The surface covered by this binder lay on a LysR-family helix-turn-helix regulatory protein from an unclassified Paenibacillus. It combined the exposed edge of a β-strand with neighbouring helices, offering backbone hydrogen bonds, nonpolar patches and several charges. All structures were computed, and every change in binding was a prediction rather than a measurement.

Target sequence, possibly one domain of the protein: MEHRLLEYFLAVCEELHFTKAAEKLGISQPTLSQQIRLLENRVGSPLFQRIGKKVYVTEAGEILLKHSRNMFHELDQAQAAINEIQGMQRGRLRIGFCSG

Starting nanobody: QVQLQESGGGSVQAGGSLRLSCVASGSISGIDDADWYRQAPGKQRELVAGIDEDDSTNYGDFVKGRFTISRDNAKNTVYLQMDSLKPEDTAVYYCAAAFKSDDGVLVVYWGHGTQVTVSS

Modelled complex:
Amino acid sequence: MEHRLLEYFLAVCEELHFTKAAEKLGISQPTLSQQIRLLENRVGSPLFQRIGKKVYVTEAGEILLKHSRNMFHELDQAQAAINEIQGMQRGRLRIGFCSG
Amino acid sequence: QVQLQESGGGSVQAGGSLRLSCVASGSISGIDDADWYRQAPGKQRELVAGIDEDDSTNYGDFVKGRFTISRDNAKNTVYLQMDSLKPEDTAVYYCAAAFKSDDGVLVVYWGHGTQVTVSS
């Protein structure tokens, strides 16, 4: 599951409006809609439901939202920890940021 | 997490009335939006009535003033009053309601449906 598909999914969850989410992401609304449909196919369940003119998150969408936020939080924490190692190494010679 | 339970369905003669109820239970902060849908055998699901957070209502064209949607958020309940029923109204009626989740988004849940049968 591509990281970018989950970013698109989160943007739609925040806006509950495909056009507004697409504007925020800097892509076209048809592109965003296609990418969300691709994600839904990969998950095997609808993540959003259009009822009338409104867009809602499904039960599956709520599950994915929770886990996606946790995943991105863990990635942010990992990046912060890597940055802290690089900051602490300023006064010592080290090879690359991965030598930690 | 959230469960919707419909009730009030059954059999009635043409011209009669039924009142459907949809009670929400679980971890909920109140009903934001709610709809009633119906589906007859071999037909697509269609909107009967909707009510939003501002109590604005909308109805499917076939309703023609015969049905009224309402809600009581103190009881987490949505109602559909159905008057002047016709045989064409025979269907399974489904409640759908949206709730604000702990994540701050609106999540829609569906009930299991209740059968309405109208005899000529």

Residues are numbered sequentially along each chain, without an antibody numbering scheme. In the starting model, the binder's CDR3 ran along the target strand, with Leu106 and Val108 making backbone hydrogen bonds to target Val57 and packing against target Tyr56. Binder Asp33, Glu53 and Asp103 formed salt bridges, while framework Trp110 met target Gln49. Mutations were made only in the binder, and each round was compared with the working design, the best so far.

## Round 1: Asp33, Asp52 and Tyr109

Proline in place of Asp33, histidine in place of Asp52 and arginine in place of Tyr109 were predicted to weaken binding. In CDR1, Asp33 had formed a salt bridge to target Lys54 and a hydrogen bond to Tyr56, which proline's side chain cannot make. Asp52 in CDR2 had only grazed Lys54, while Tyr109 in CDR3 had packed against target Glu59 and hydrogen-bonded to Glu62. The variant could not be placed reliably, leaving the cause uncertain.

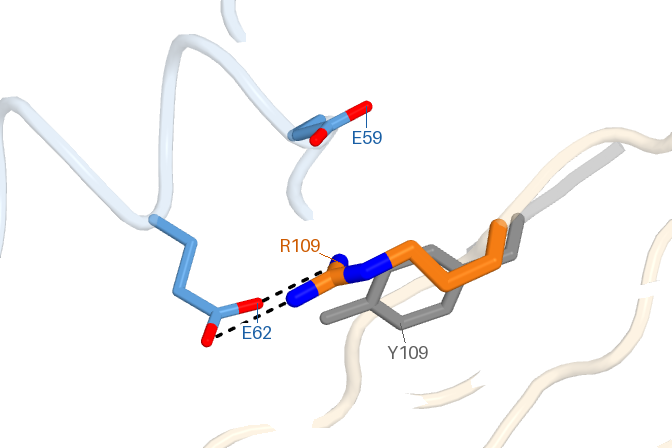
Arginine in place of binder Tyr109 near target Glu59 and Glu62, with the old side chain gray, the new one orange and target residues blue. Each close-up shows one of several predicted models, with close polar atoms joined by dashes; the text counts only contacts that most of the models share.

## Round 2: Asp52 and Ala98

With isoleucine in place of Asp52 and leucine in place of Ala98, the modelled interaction got weaker. Ala98, in CDR3, had rested against target Tyr56, where leucine may have been too long. Isoleucine also removed a negative charge near target Lys54. No dependable pose emerged to separate these possibilities.

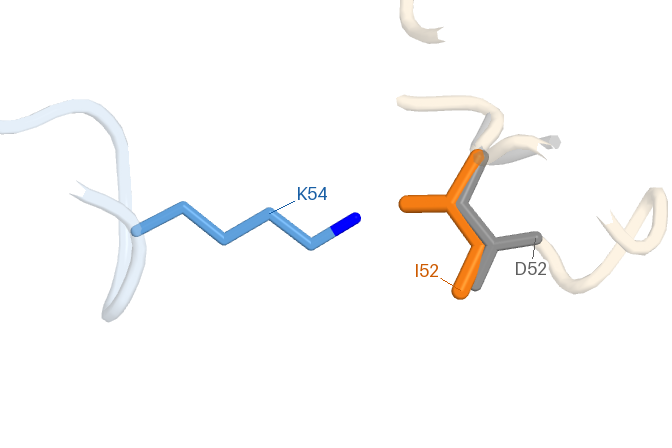
Isoleucine in place of Asp52 near target Lys54, with the variant laid onto the earlier design's pose.

## Round 3: Gly30, Lys100 and Asp102

Serine in place of Gly30, arginine in place of Lys100 and glutamate in place of Asp102 were predicted to improve binding, and this became the working design. None of these CDR1 and CDR3 positions touched the target consistently, before or after. Binder Asp33 gained packing against target Lys54, hinting at an indirect effect on the loops, but the contacts offered no fuller explanation.

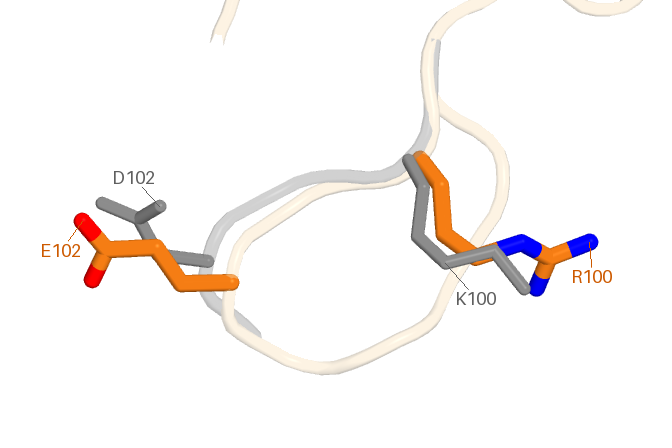
Glutamate in place of Asp102 and arginine in place of Lys100, with no target residue close enough to draw.

## Round 4: Val107 and Tyr109

Serine in place of Val107, together with histidine in place of Tyr109, was predicted to impair binding. Val107 had packed against target Val57 and Glu62 from the CDR3 strand. Serine offers less nonpolar surface, and histidine might not reach Glu62 as tyrosine had. Both explanations were tentative, since the variant's position was uncertain.

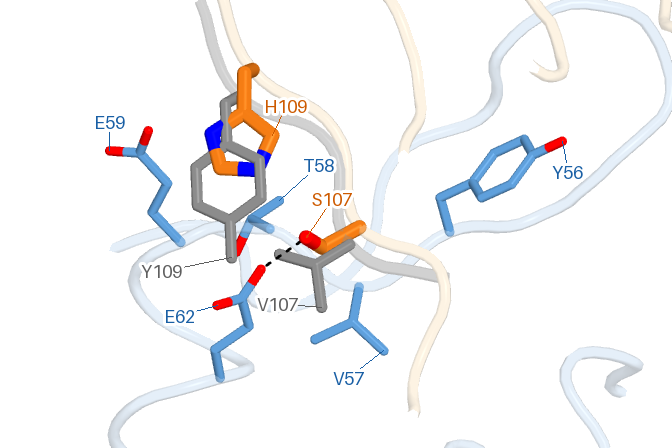
Serine in place of Val107 and histidine in place of Tyr109, beside target Tyr56 through Glu59 and Glu62.

## Round 5: Ala98 and Val107

The next variant had valine in place of Ala98 and methionine in place of Val107, and the modelled interaction got much weaker. Both mutations enlarged side chains already touching the target, at Tyr56 for position 98 and at Val57 and Glu62 for position 107. Methionine also lacks the β-branching that suits valine to a strand. Without a trustworthy complex, this round could not single out either mutation.

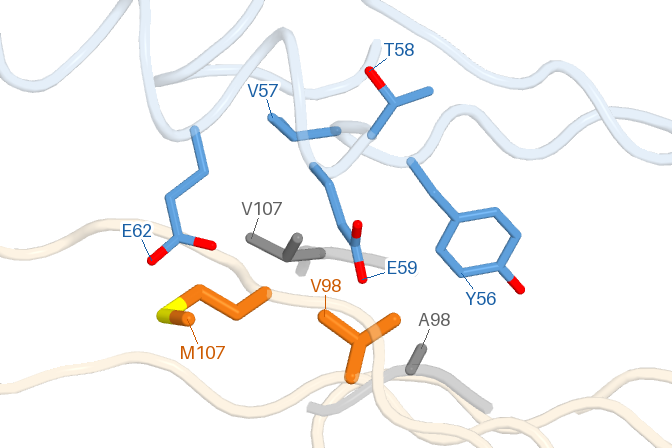
Methionine in place of Val107 and valine in place of Ala98, beside target Tyr56 through Glu59 and Glu62.

## Round 6: Asp33, Val105 and Leu106

Tyrosine in place of Asp33, isoleucine in place of Val105 and arginine in place of Leu106 were predicted to weaken binding sharply. Tyrosine removed the charge that had paired with target Lys54. In CDR3, Val105 had nestled against target Cys13, Val57 and Leu65, and Leu106 against Leu16 and Tyr56. Extra bulk and charge may have suited these largely nonpolar patches poorly, though no convincing pose was found.

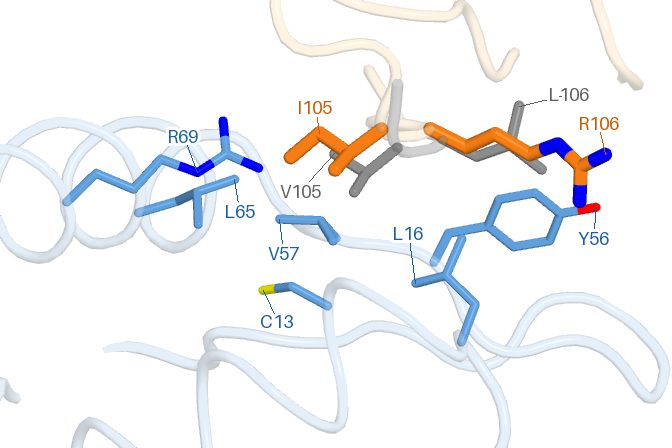
Isoleucine in place of Val105 and arginine in place of Leu106, with target Cys13, Leu16, Tyr56, Val57, Leu65 and Arg69.

## Round 7: Val108 and Tyr109

Given tyrosine in place of Val108 and lysine in place of Tyr109, the modelled interaction became far weaker. Val108 had packed against target Gln49 and Tyr56 while its backbone bonded to Val57, a pairing that a large ring could have disturbed. Lysine might seem to suit target Glu59 and Glu62, but it gave up tyrosine's flat packing surface. The new contacts could not be established.

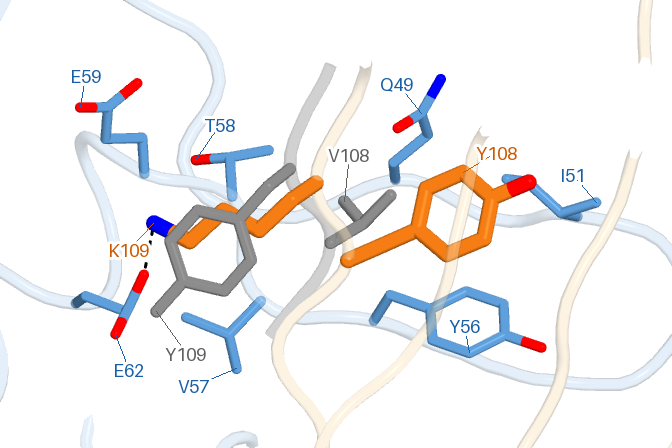
Tyrosine in place of Val108 and lysine in place of Tyr109, with target Gln49, Ile51, Tyr56 through Glu59, and Glu62.

## Round 8: Asp33, Leu106 and Tyr109

Asparagine in place of Asp33, lysine in place of Leu106 and phenylalanine in place of Tyr109 were predicted to impair binding. Asparagine preserved shape but lacked the charge for target Lys54, and phenylalanine preserved the ring but lacked the hydroxyl for Glu62. Lysine put a charge where leucine had met target Leu16 and Tyr56. Any of these could have mattered, and the binding geometry was unresolved.

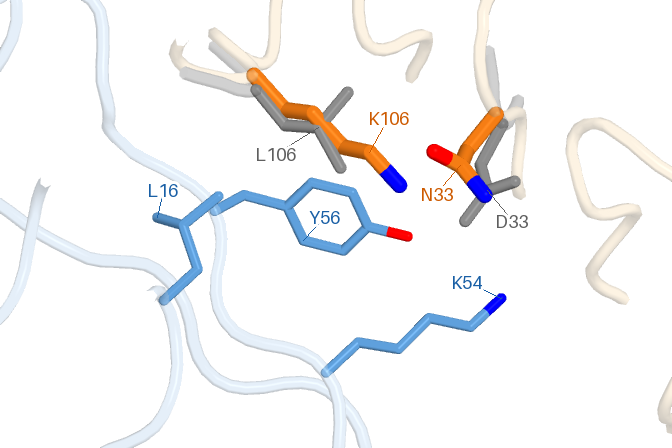
Lysine in place of Leu106 and asparagine in place of Asp33, with target Leu16, Lys54 and Tyr56.

## Round 9: Asp103 and Leu106

With leucine in place of Asp103 and proline in place of Leu106, the modelled interaction got stronger, and both CDR3 mutations were carried forward. Asp103 had formed a salt bridge with target Arg69. Leucine instead packed along the helix against Glu62, Leu65 and Lys66, while its backbone hydrogen-bonded to Arg69. Even charged residues have carbon-rich stems, and covering them may have been worth more than an exposed ion pair.

Pro106 kept the packing against target Leu16 and Tyr56 and the backbone bond to Val57, which proline can accept through its carbonyl. Its ring may also have stiffened the loop. The two contributions were not separated.

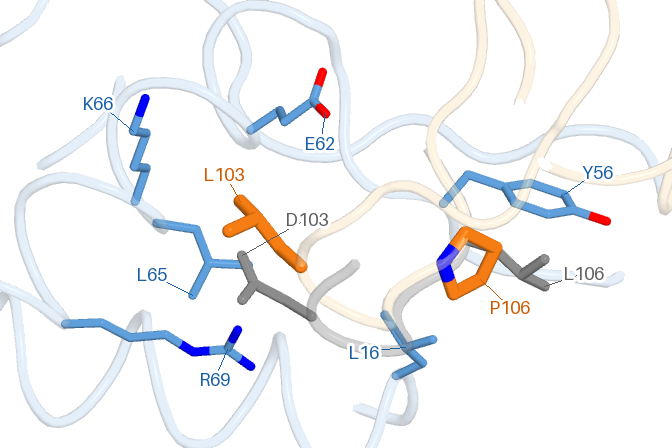
Leucine in place of Asp103 and proline in place of Leu106, with target Leu16, Tyr56, Glu62, Leu65, Lys66 and Arg69.

## Round 10: Ser101 and Val105

Arginine in place of Ser101 and glutamate in place of Val105 were predicted to impair binding severely. Ser101, in CDR3, had only brushed target Glu62, whereas Val105 had packed against Val57 and Leu65. Burying a carboxylate against those nonpolar residues would be costly, although the model gave no reliable arrangement in which to check this.

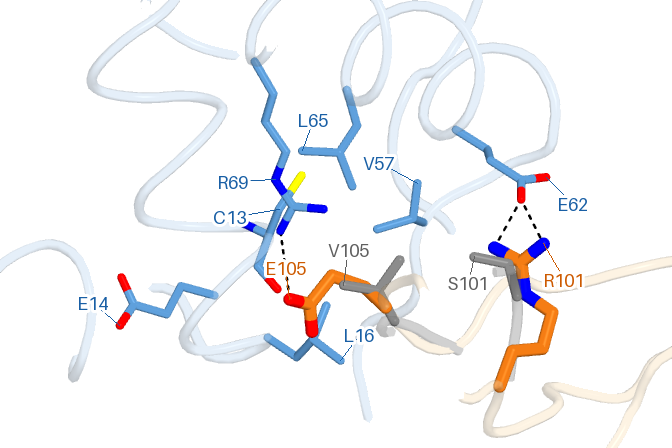
Glutamate in place of Val105 and arginine in place of Ser101, with target Cys13, Glu14, Leu16, Val57, Glu62, Leu65 and Arg69.

## Round 11: Leu103 and Val108

Valine in place of Leu103 and arginine in place of Val108 made the modelled interaction much weaker. The shorter valine may have failed to span target Glu62, Leu65 and Lys66. Arginine brought length and charge to a site where Val108 had fitted against target Gln49, Ile51 and Tyr56. How the variant would sit remained unclear.

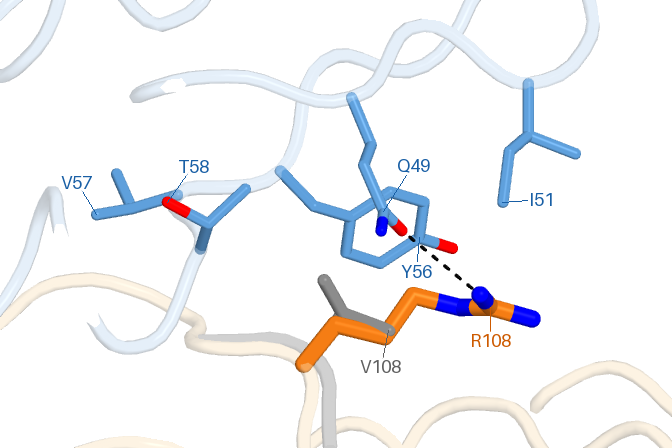
Arginine in place of Val108, with target Gln49, Ile51, Tyr56, Val57 and Thr58.

## Round 12: Pro106 and Val107

Tryptophan in place of Pro106 and lysine in place of Val107 were predicted to weaken binding greatly. These neighbours had packed against target Leu16 and Tyr56, and against Val57 and Glu62, respectively. Two much longer side chains could have pushed the paired backbones apart, whatever attraction lysine had for Glu62. This was an inference, as no credible pose was obtained.

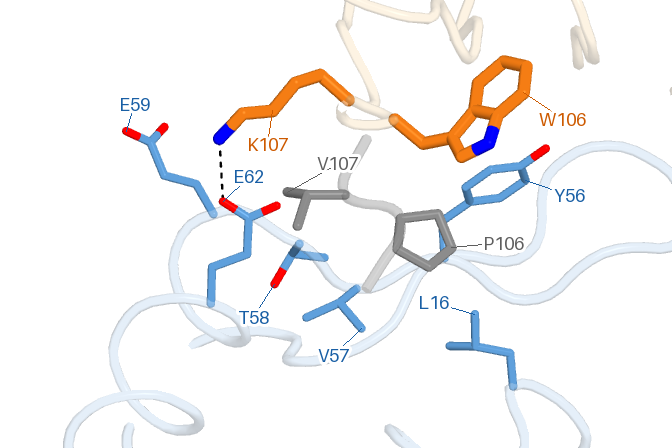
Lysine in place of Val107 and tryptophan in place of Pro106, with target Leu16, Tyr56 through Glu59, and Glu62.

## Round 13: Ser101 and Pro106

With arginine in place of Ser101 and isoleucine in place of Pro106, the modelled interaction got far weaker. Here the new contacts could be read. Arg101 packed against target Glu62 and formed a salt bridge with it, and Ile106 retained proline's contacts. However, binder Leu103 lost its packing against target Glu62, Leu65 and Lys66 and leaned on Arg69 instead. Arginine may have crowded it out, or losing proline may have reshaped the loop. An added salt bridge apparently did not make up for the lost packing.

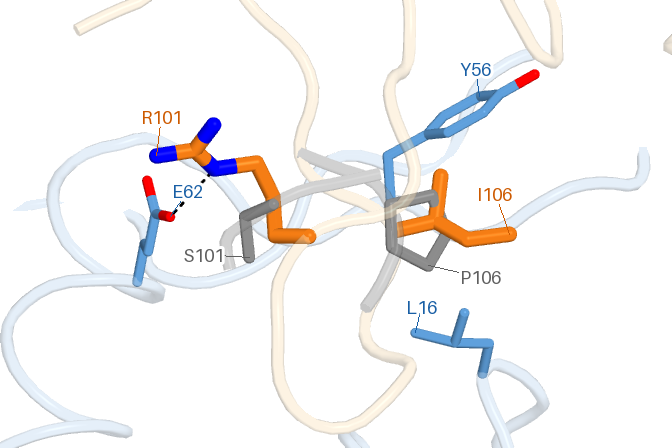
Isoleucine in place of Pro106 and arginine in place of Ser101, with target Leu16, Tyr56 and Glu62.

## Round 14: Ser101 and Val107

Tyrosine in place of Ser101 and leucine in place of Val107 were predicted to impair binding markedly. Both original residues had lain next to target Glu62, with Val107 also touching Val57. Enlarging both may have overfilled that space, even though leucine kept position 107 nonpolar. The complex was too uncertain to show a specific clash.

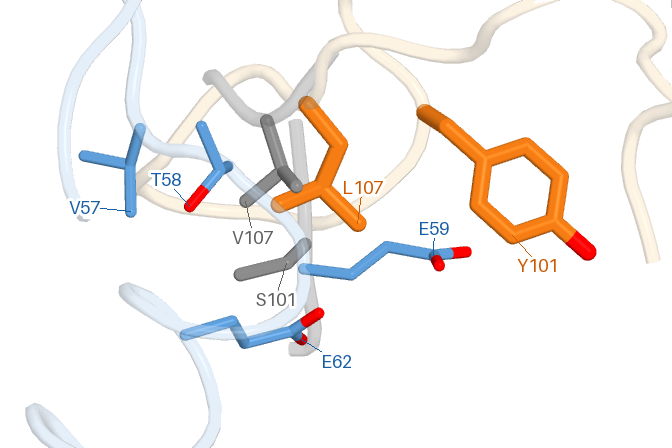
Leucine in place of Val107 and tyrosine in place of Ser101, with target Val57, Thr58, Glu59 and Glu62.

## Round 15: Ser101 and Val105

Lysine in place of Ser101 and phenylalanine in place of Val105 left the modelled interaction much weaker, with no well-defined pose. Phenylalanine may have been too large for valine's niche against target Val57 and Leu65. Lysine was another long side chain beside target Glu62, consistent with crowding, but position 101 had never been mutated alone.

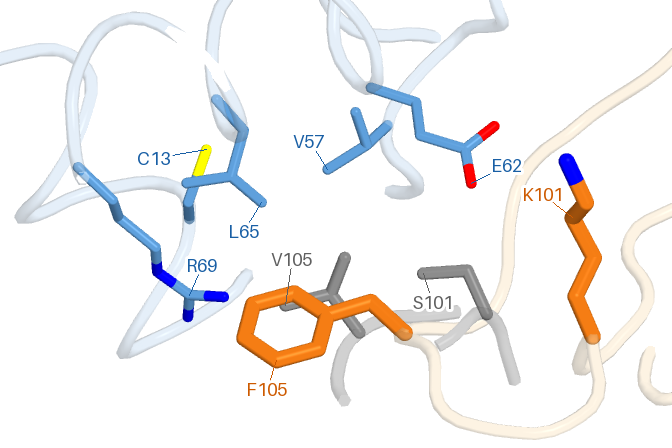
Phenylalanine in place of Val105 and lysine in place of Ser101, with target Cys13, Val57, Glu62, Leu65 and Arg69.

## Round 16: Ala98 and Arg100

Valine in place of Ala98 and glutamate in place of Arg100 were predicted to strengthen binding, and both were kept. Val98 packed against target Tyr56 as alanine had, perhaps more fully. Position 100 still made no lasting contact, and binder Val105 lost its packing against target Val57, so the contacts did not clearly explain the gain. Valine's acceptance here pointed toward methionine at 107 as the problem in round 5, although the surrounding sequence had since changed.

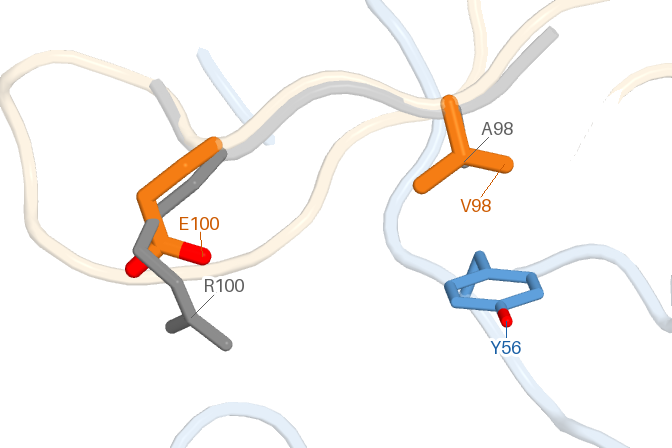
Valine in place of Ala98 and glutamate in place of Arg100, with target Tyr56.

## The resulting design and its interface

The round 16 design was the best overall: QVQLQESGGGSVQAGGSLRLSCVASGSISSIDDADWYRQAPGKQRELVAGIDEDDSTNYGDFVKGRFTISRDNAKNTVYLQMDSLKPEDTAVYYCAAVFESELGVPVVYWGHGTQVTVSS

It differed from the start at Ser30, Val98, Glu100, Glu102, Leu103 and Pro106. Its predicted binding was far stronger, although the interface was modelled with only moderate confidence.

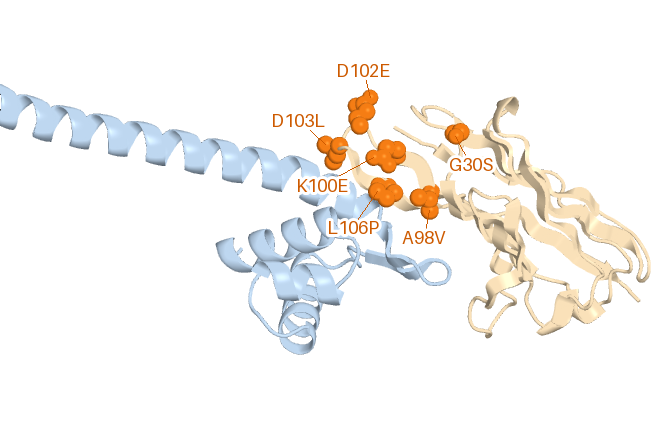
The whole final complex, with the target pale blue, the binder pale orange and side chains differing from the start as orange spheres.

Because mutations always came in groups, preferences at single positions remained inferences. The predictions favored a compact, nonpolar CDR3 segment along the target strand: valine at binder positions 105, 107 and 108, proline at 106, and a backbone bond from Val108 to target Val57. Target Tyr56 was a hub, contacted by binder Asp33, Val98, Pro106 and Val108. On the helix, the predictions favored Leu103 lying across target Glu62, Leu65 and Lys66, with a small residue at binder position 101.

Around this core, they favored keeping binder Asp33 for its salt bridge to target Lys54 and Tyr109 for its hydrogen bond to Glu62. Binder Trp110, never mutated, maintained its contact with target Gln49. The changes to avoid, on these predictions, were bulky or charged side chains at binder positions 105 to 108, long ones at 101, and new salt bridges gained at the expense of close packing.